The most distinctive residue of this site is an aspartate in a helix, a negative charge with nonpolar and polar neighbors around it and a second acid five residues further on. It belongs to a DUF2969 domain-containing protein from Lactobacillus, the target here.

Target sequence: MSRNQENIGIEVNELSGRRVPTWEVVIPKKRQIGLIEQVDGKFRVTSSKSKNVMFAKSLDAGINDLLAYFTLHEK

That aspartate is D60, and the second acid is D65. The same helical region supplies A61, I63, N64, L67 and A68, followed by Y69, T71, L72 and H73. Beside it lies a stretch near the start of the chain, from N4 to I10, that is partly strand. The binder was a nanobody, numbered sequentially along the chain shown.

Starting binder sequence: EVQLAESGGGLVEPGGSLRLSCAASGRPLDDIAVGWGRQAPGKQRELVATILRSGSIFYVDSVKGRFTISRDNAKNTVYLQMNSLKPEDTAVYYCNAFTPITPDEVTLSWGQGTQVTVSS

Predicted starting complex, target first:
Amino acid sequence: MSRNQENIGIEVNELSGRRVPTWEVVIPKKRQIGLIEQVDGKFRVTSSKSKNVMFAKSLDAGINDLLAYFTLHEK
Amino acid sequence: EVQLAESGGGLVEPGGSLRLSCAASGRPLDDIAVGWGRQAPGKQRELVATILRSGSIFYVDSVKGRFTISRDNAKNTVYLQMNSLKPEDTAVYYCNAFTPITPDEVTLSWGQGTQVTVSS
């Protein structure tokens, strides 16, 4: 009996030329799902499609939250 | 790796309420994004509610105002309070978690599910 799990690959790329440190998060087929900007010790997470903004305490938390949000609300 | 176990399903009349519980083990809940999905007969599984690692909460439109997701980090348990239930809410409800494995990979895990049937 298979386990009820799936693994999701992501790419996190730092973008150059931004006013603050900025990362894009990309899923398979090079689909960008959002951006993460480091501002004043927080990580501002913006969904590419809905433009919803979330805040995280770390880059890794921001990535996880963006992916969960995308999977639930923007597939 | 996180293990998820759902409970609280049952048969309820339209307009009724149920509270689902999901016991998690293997990871603290505040380190992961957790939520609920459901699969109706003959349909694909859909996510219905999520608590993000940040604490932000999101619902799909069809359950907004009727369902409330919450978590108790001390008990490592996620809840779904379902009110004003409708026959179209009939489905197997699954708890889920988004768990980081490596910097470049996350796992979406599902429990075994609990049946909710809304019928007179």
């Amino acid at each position: 009996m298979s386990r009820n799990q799936e693994n999701i690959g992501i790419e996190v790329n730092e973008l150059s030329g931004r006013r603050v440190p900025t990362w894009e998060v990309v899923i398979p087929k090079k689909r960008q799902i959002g951006l993460i900007e480091q501002v004043d010790g927080k990580f501002r997470v913006t969904s590419s499609k809905s433009k919803n903004v979330m805040f995280a305490k770390s880059l890794d938390a921001g990535i996880n939250d963006l992916l969960a949000y995308f999977t639930l609300h923007e597939k | 790796e996180v293990q998820l176990a759902e409970s609280g399903g049952g048969l309820v009349e339209p307009g009724g309420s149920l509270r689902l519980s999901c016991a998690a083990s293997g990871r603290p809940l505040d380190d992961i994004a957790v939520g609920w999905g459901r699969q109706a007969p003959g349909k694909q599984r859909e996510l219905v509610a999520t608590i993000l690692r940040s604490g932000s909460i999101f619902y799909v439109d069809s359950v907004k105002g009727r369902f409330t997701i919450s978590r108790d980090n001390a008990k490592n348990t996620v809840y779904l309070q379902m009110n004003s239930l409708k026959p179209e809410d009939t489905a197997v409800y699954y708890c889920n978690a988004f768990t980081p494995i490596t910097p470049d990979e996350v796992t979406l895990s599902w429990g075994q599910g609990t049946q909710v049937t809304v019928s007179s």

Every structure and outcome below was computed by a prediction model; none has been tested in the laboratory. Each step changed the best design so far, called the template.

The first step paired two substitutions, Y59→N in CDR2 and E105→P in CDR3. The starting complex had no reliable predicted placement, so the contacts of Y59 and E105 could not be read.

For the binder in complex with the target, the double variant was predicted to be affinity-reducing, and the starting design remained the template. The new complex had no trustworthy placement either, so the contacts offered no explanation.

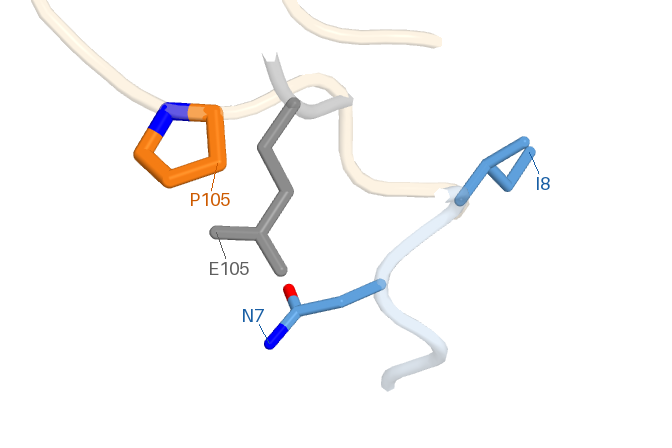
Close-up of E105→P near target residues N7 and I8, with the old side chain in gray, the new one in orange and the target in blue. In every panel, a dashed line is a polar contact in that particular model; only those that persist from model to model count as bonds in the text.

The second step made one substitution, T107→R, also in CDR3. What T107 touched was still unknown.

For binding to the target, T107→R was predicted to be beneficial, and it became the template. The complex now had a readable placement, in which R107 packed against target Q5 and hydrogen-bonded to N7. Arginine's long, polar side chain probably suited this polar pair better than a short threonine.

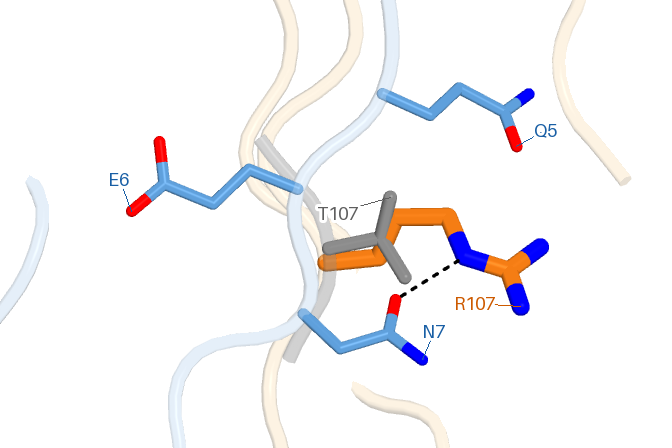
Close-up of T107→R near target residues Q5, E6 and N7.

The third step combined L52→E and F58→L, both in CDR2. In the template, L52 packed on target M54 and D65, while F58 packed on M54 and Y69.

Predicted affinity diminished versus the template, which was kept. The model no longer placed the binder reliably. A glutamate at 52 would have put a negative charge near D65, a likely source of repulsion, but the pairing leaves the share of each substitution open.

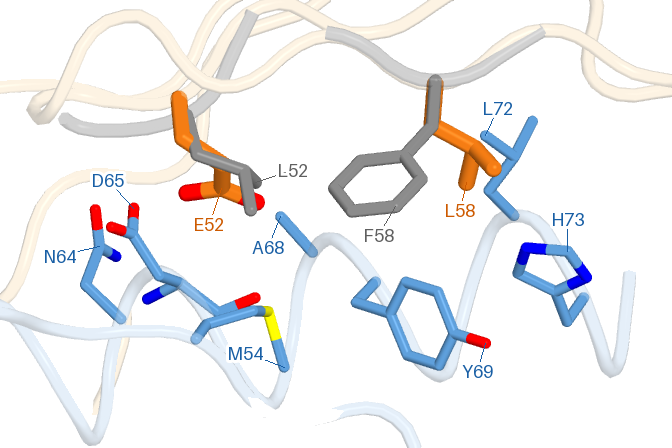
Close-up of L52→E and F58→L, laid onto the earlier design's pose, near target residues M54, N64, D65, A68, Y69, L72 and H73.

The fourth step joined S54→P in CDR2 to D104→E in CDR3. The backbone of S54 hydrogen-bonded to target D65, and D104 formed a backbone-to-backbone hydrogen bond with I10.

The model suggested that this pair hindered recognition of the target, so the template did not change. The placement was lost again. Proline lacks the backbone N–H of other residues, which may have hurt at 54, though D104→E was not tested separately.

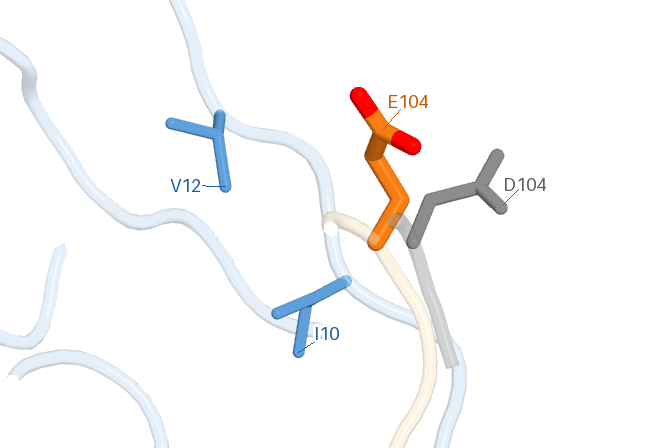
Close-up of D104→E near target residues I10 and V12.

The fifth step combined F58→E with L108→D. F58 still packed on target M54 and Y69, and L108 shared a backbone-to-backbone hydrogen bond with E6.

With both in place, binding was expected to increase relative to the template, and the pair was carried forward. E58 packed on Y69 and L72 and hydrogen-bonded to H73. D108 kept the backbone bond and packed on I8, but sat close to the like-charged E6. Elsewhere, V106 gained packing on I10 and L52 lost M54. The new polar contact at H73 may have helped, but the two substitutions were not separated.

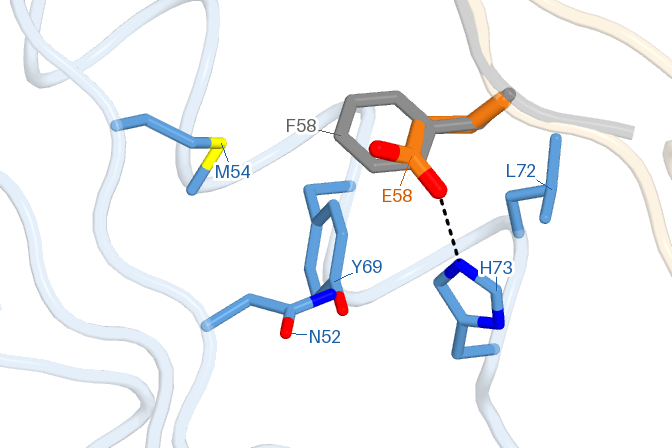
Close-up of F58→E near target residues N52, M54, Y69, L72 and H73.

The sixth step paired R53→Y with D104→Y. R53 made a salt bridge with target D60, packed on A61 and N64, and hydrogen-bonded to D65 through its backbone. D104 kept its backbone bond to I10.

For the complex, this double variant was predicted to be strongly affinity-reducing, and the template stood. No dependable placement remained. Tyrosine cannot replace arginine's positive charge beside D60, a plausible part of the loss, although the change at 104 may have contributed.

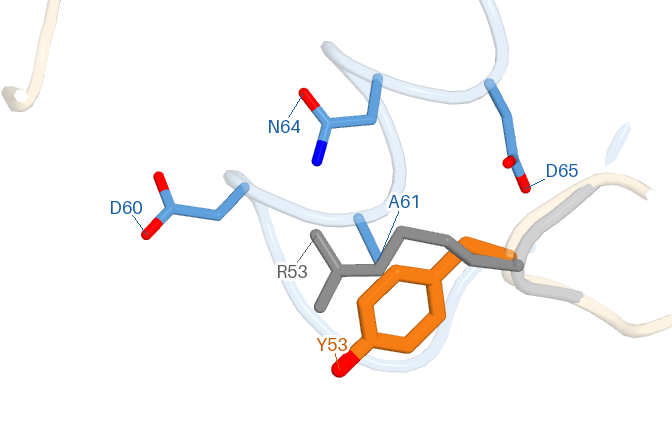
Close-up of R53→Y near target residues D60, A61, N64 and D65.

The seventh step was a single substitution, V106→A. V106 held a backbone-to-backbone hydrogen bond with target I8 and packed on I10 and L67.

For binding to the target, V106→A was predicted to be severely detrimental, and it was not kept. The placement became unreliable. Alanine's smaller side chain would probably have covered less of the nonpolar surface at I10 and L67.

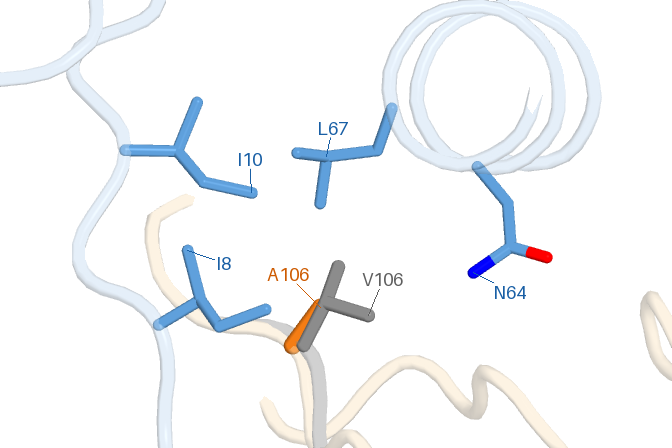
Close-up of V106→A near target residues I8, I10, N64 and L67.

The eighth step repeated V106→A and added D104→S. The template was the same, with V106 against I8, I10 and L67, and D104 bonded to I10 through the backbone.

Predicted affinity again fell far below that of the template, which was retained. Since V106→A alone had cost as heavily, the result says little about serine at 104.

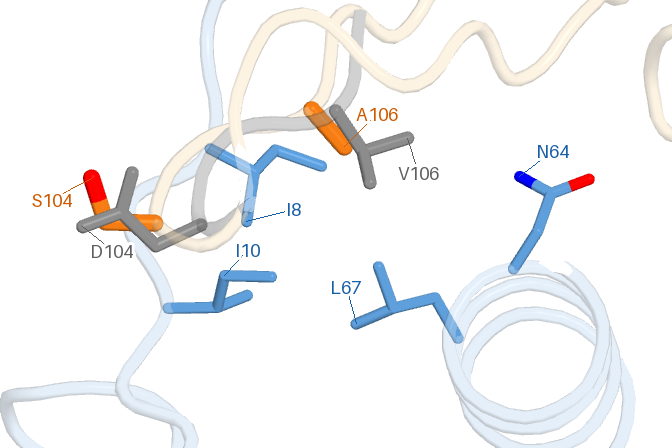
Close-up of V106→A and D104→S near target residues I8, I10, N64 and L67.

The ninth step substituted A33→V in CDR1. A33 made only slight contact with target N64, D65 and A68.

The model suggested that A33→V enhanced recognition of the target, and it joined the template. V33 packed on N64 and A68, while F98 gained contact with I8, and P100 with D60 and N64. Valine's extra nonpolar bulk probably filled space that alanine had left.

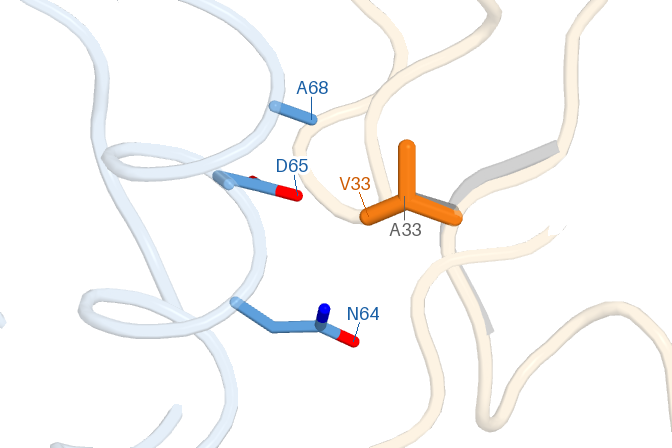
Close-up of A33→V near target residues N64, D65 and A68.

The tenth step removed a side chain altogether with L52→G. By now L52 packed only on target D65.

Binding was expected to stay level with the template, which was kept. G52 just grazed D65, S54 gained a hydrogen bond to D65, and F98 lost I8. The leucine side chain apparently contributed little here, perhaps because its main neighbor was a charged residue.

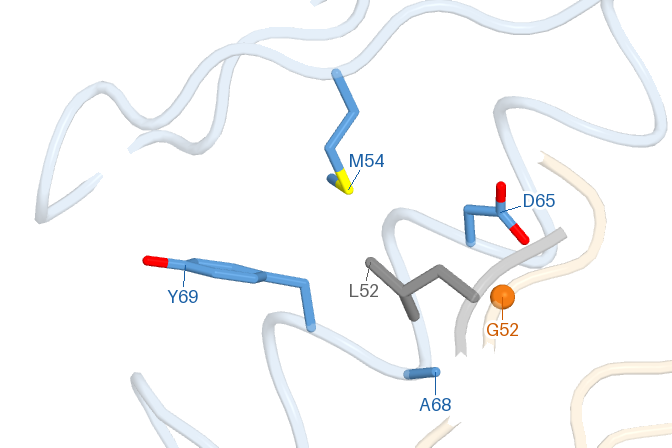
Close-up of L52→G near target residues M54, D65, A68 and Y69.

The eleventh step combined R53→L with S109→K. R53 made its salt bridge with target D60, packed on A61 and N64, and hydrogen-bonded to N64 and, through its backbone, to D65. S109 lightly touched N4 and Q5.

This pair was predicted to be affinity-reducing, and the template was unchanged. L53 kept A61 and the backbone bond to D65, but had no salt bridge. K109 gained a hydrogen bond to Q5, while P100 lost D60 and E105 lost N7. Losing the charge pairing at D60 is a likely reason, though not an isolated one.

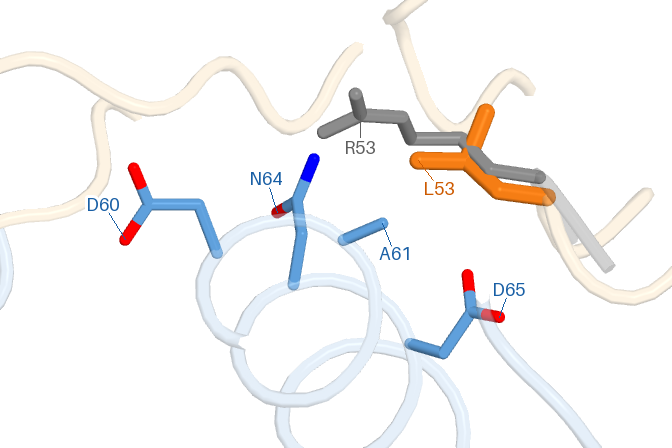
Close-up of R53→L near target residues D60, A61, N64 and D65.

The twelfth step returned to position 52 with L52→I, a swap between nonpolar side chains of equal size. L52 still packed on target D65.

For binding to the target, L52→I was predicted to be severely detrimental, and it was dropped. The placement was lost. The contacts do not explain why isoleucine should fare so much worse than glycine.

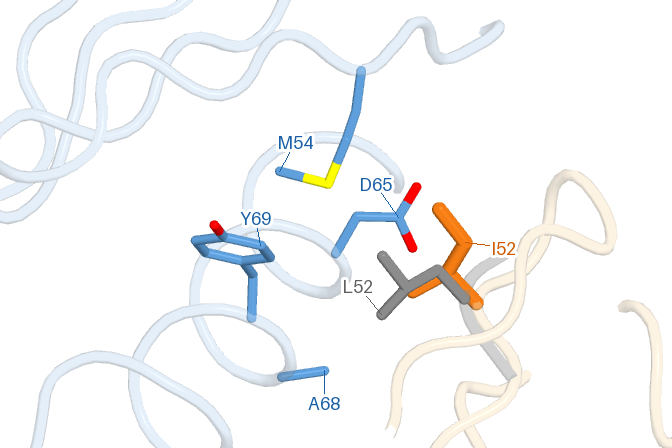
Close-up of L52→I near target residues M54, D65, A68 and Y69.

The thirteenth step tested E58→L. E58 packed on target Y69 and L72 and hydrogen-bonded to H73.

Predicted affinity was about the same as the template's, and E58 was kept. L58 packed on Y69, L72 and H73. Nonpolar contact seems to have made up for the missing hydrogen bond.

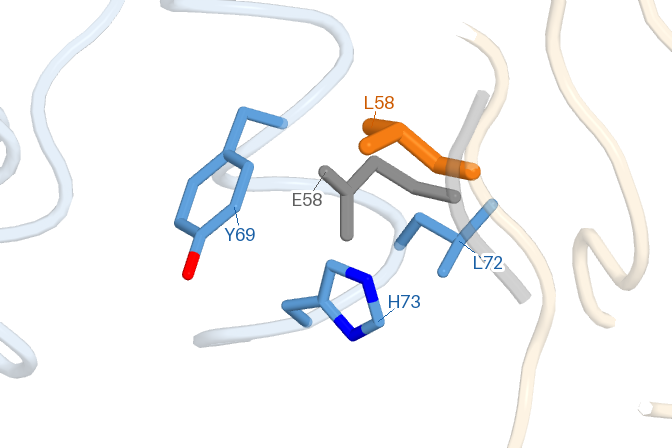
Close-up of E58→L near target residues Y69, L72 and H73.

The fourteenth step combined V33→A, which restored the original residue, with P100→L. V33 packed on target N64 and A68, and P100 on D60 and N64.

The model suggested that the pair hindered recognition of the target, and the template stayed in place. A33 again made only slight contact, and L100 kept D60 but not N64. R53 also lost its salt bridge with D60 and its bond to N64, and F98 lost I8. The smaller residue at 33 probably gave up useful packing, but leucine at 100 was not judged alone.

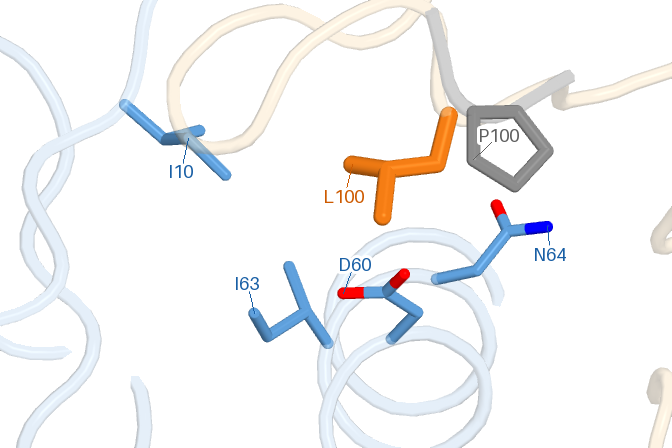
Close-up of P100→L near target residues I10, D60, I63 and N64.

The fifteenth step paired Y59→I with S109→H. Both old residues sat at the margin, Y59 brushing target L72 and H73, and S109 brushing N4 and Q5.

Binding was expected to decrease greatly relative to the template, which was retained. No reliable placement remained, and such light contacts do not account for so large a loss.

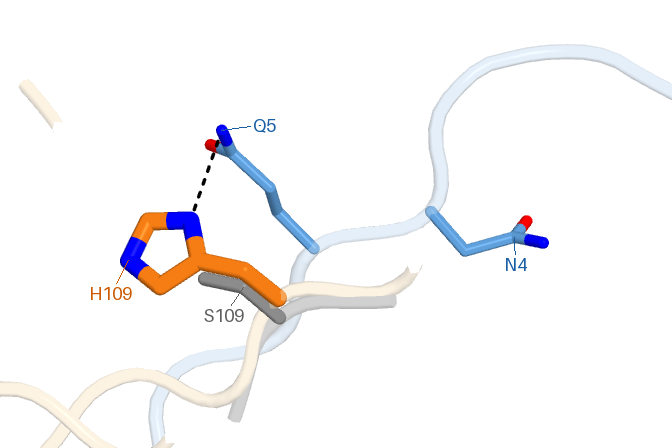
Close-up of S109→H near target residues N4 and Q5.

The sixteenth step joined P100→M to D104→T. P100 packed on target D60 and N64, and D104 held its backbone-to-backbone bond with I10.

For the complex, this double variant was predicted to be affinity-enhancing, and it became the template. M100 kept D60 and N64 and added I63. T104 kept the backbone bond and also packed on I10, while F98 and D108 lost I8. Methionine's long nonpolar side chain and threonine's methyl group may both have helped, in unknown proportion.

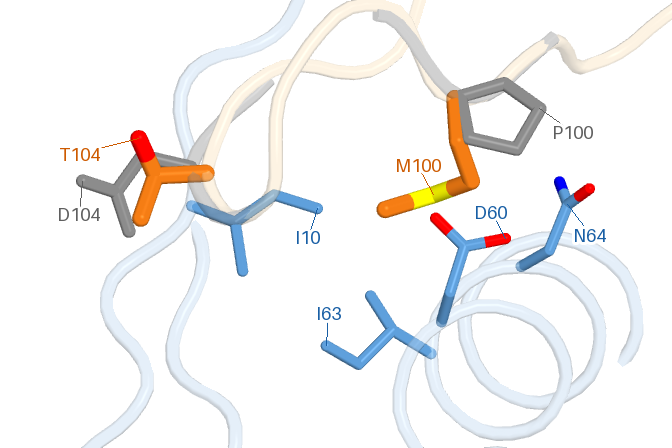
Close-up of P100→M and D104→T near target residues I10, D60, I63 and N64.

The seventeenth step combined F98→L with P103→L. F98 hydrogen-bonded to target N64 through its backbone and packed on L67, A68 and T71. P103 only skimmed V12 and I63.

For binding to the target, the pair was predicted to be beneficial, and it was carried forward. L98 kept the backbone bond, L67 and A68, but lost T71. L103 packed on L59 and D60, and D108 no longer sat close to E6. The added nonpolar contact at L59 is a possible reason, though the two substitutions were not separated.

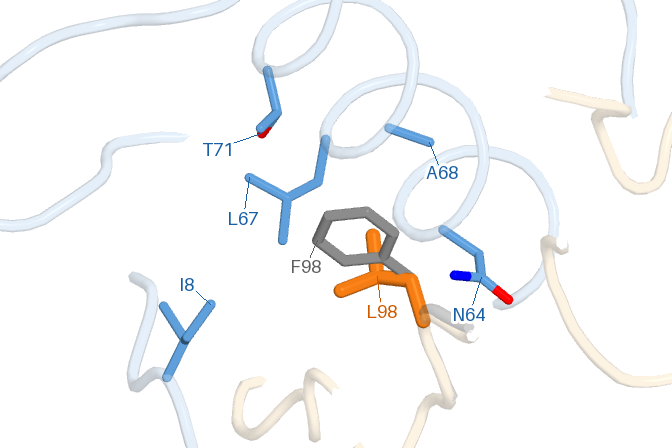
Close-up of F98→L near target residues I8, N64, L67, A68 and T71.

The best design overall was this last one, predicted to be far better than the starting binder. It carried A33→V, F58→E, F98→L, P100→M, P103→L, D104→T, T107→R and L108→D.

Final binder sequence: EVQLAESGGGLVEPGGSLRLSCAASGRPLDDIVVGWGRQAPGKQRELVATILRSGSIEYVDSVKGRFTISRDNAKNTVYLQMNSLKPEDTAVYYCNALTMITLTEVRDSWGQGTQVTVSS

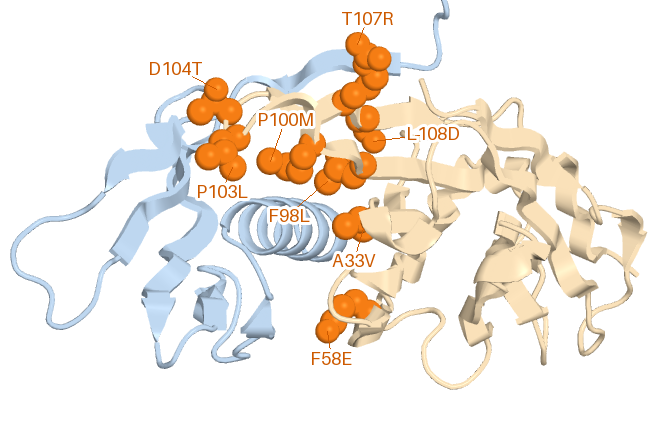
The whole final complex, with the target in pale blue, the binder in pale orange and the side chains that differ from the start as orange spheres.

Taken together, the predictions favor a binder that answers D60 with a positive charge and covers the nonpolar helix surface beside it. Arginine at 53 fills the first role; both replacements there fared worse, though always with a partner substitution. Valine at 33 is favored over alanine for packing on N64 and A68. Valine at 106 has the clearest support, since trimming it to alanine alone was very costly.

Along the N4–I10 stretch, the predictions favor backbone hydrogen bonds from 104, 106 and 108, with arginine at 107 reaching N7. Threonine at 104, methionine at 100 and leucines at 98 and 103 belong to favored combinations, so their separate value is unproven. The same caution applies to aspartate at 108, whose charge offers no obvious advantage near E6.

Position 58 accepts either glutamate or leucine in the later template. Position 52 tolerates glycine but not isoleucine, and glutamate there failed only as part of a pair. The predictions advise against shrinking V106 and, less certainly, against giving up the charge at 53, placing proline at 54 or altering Y59.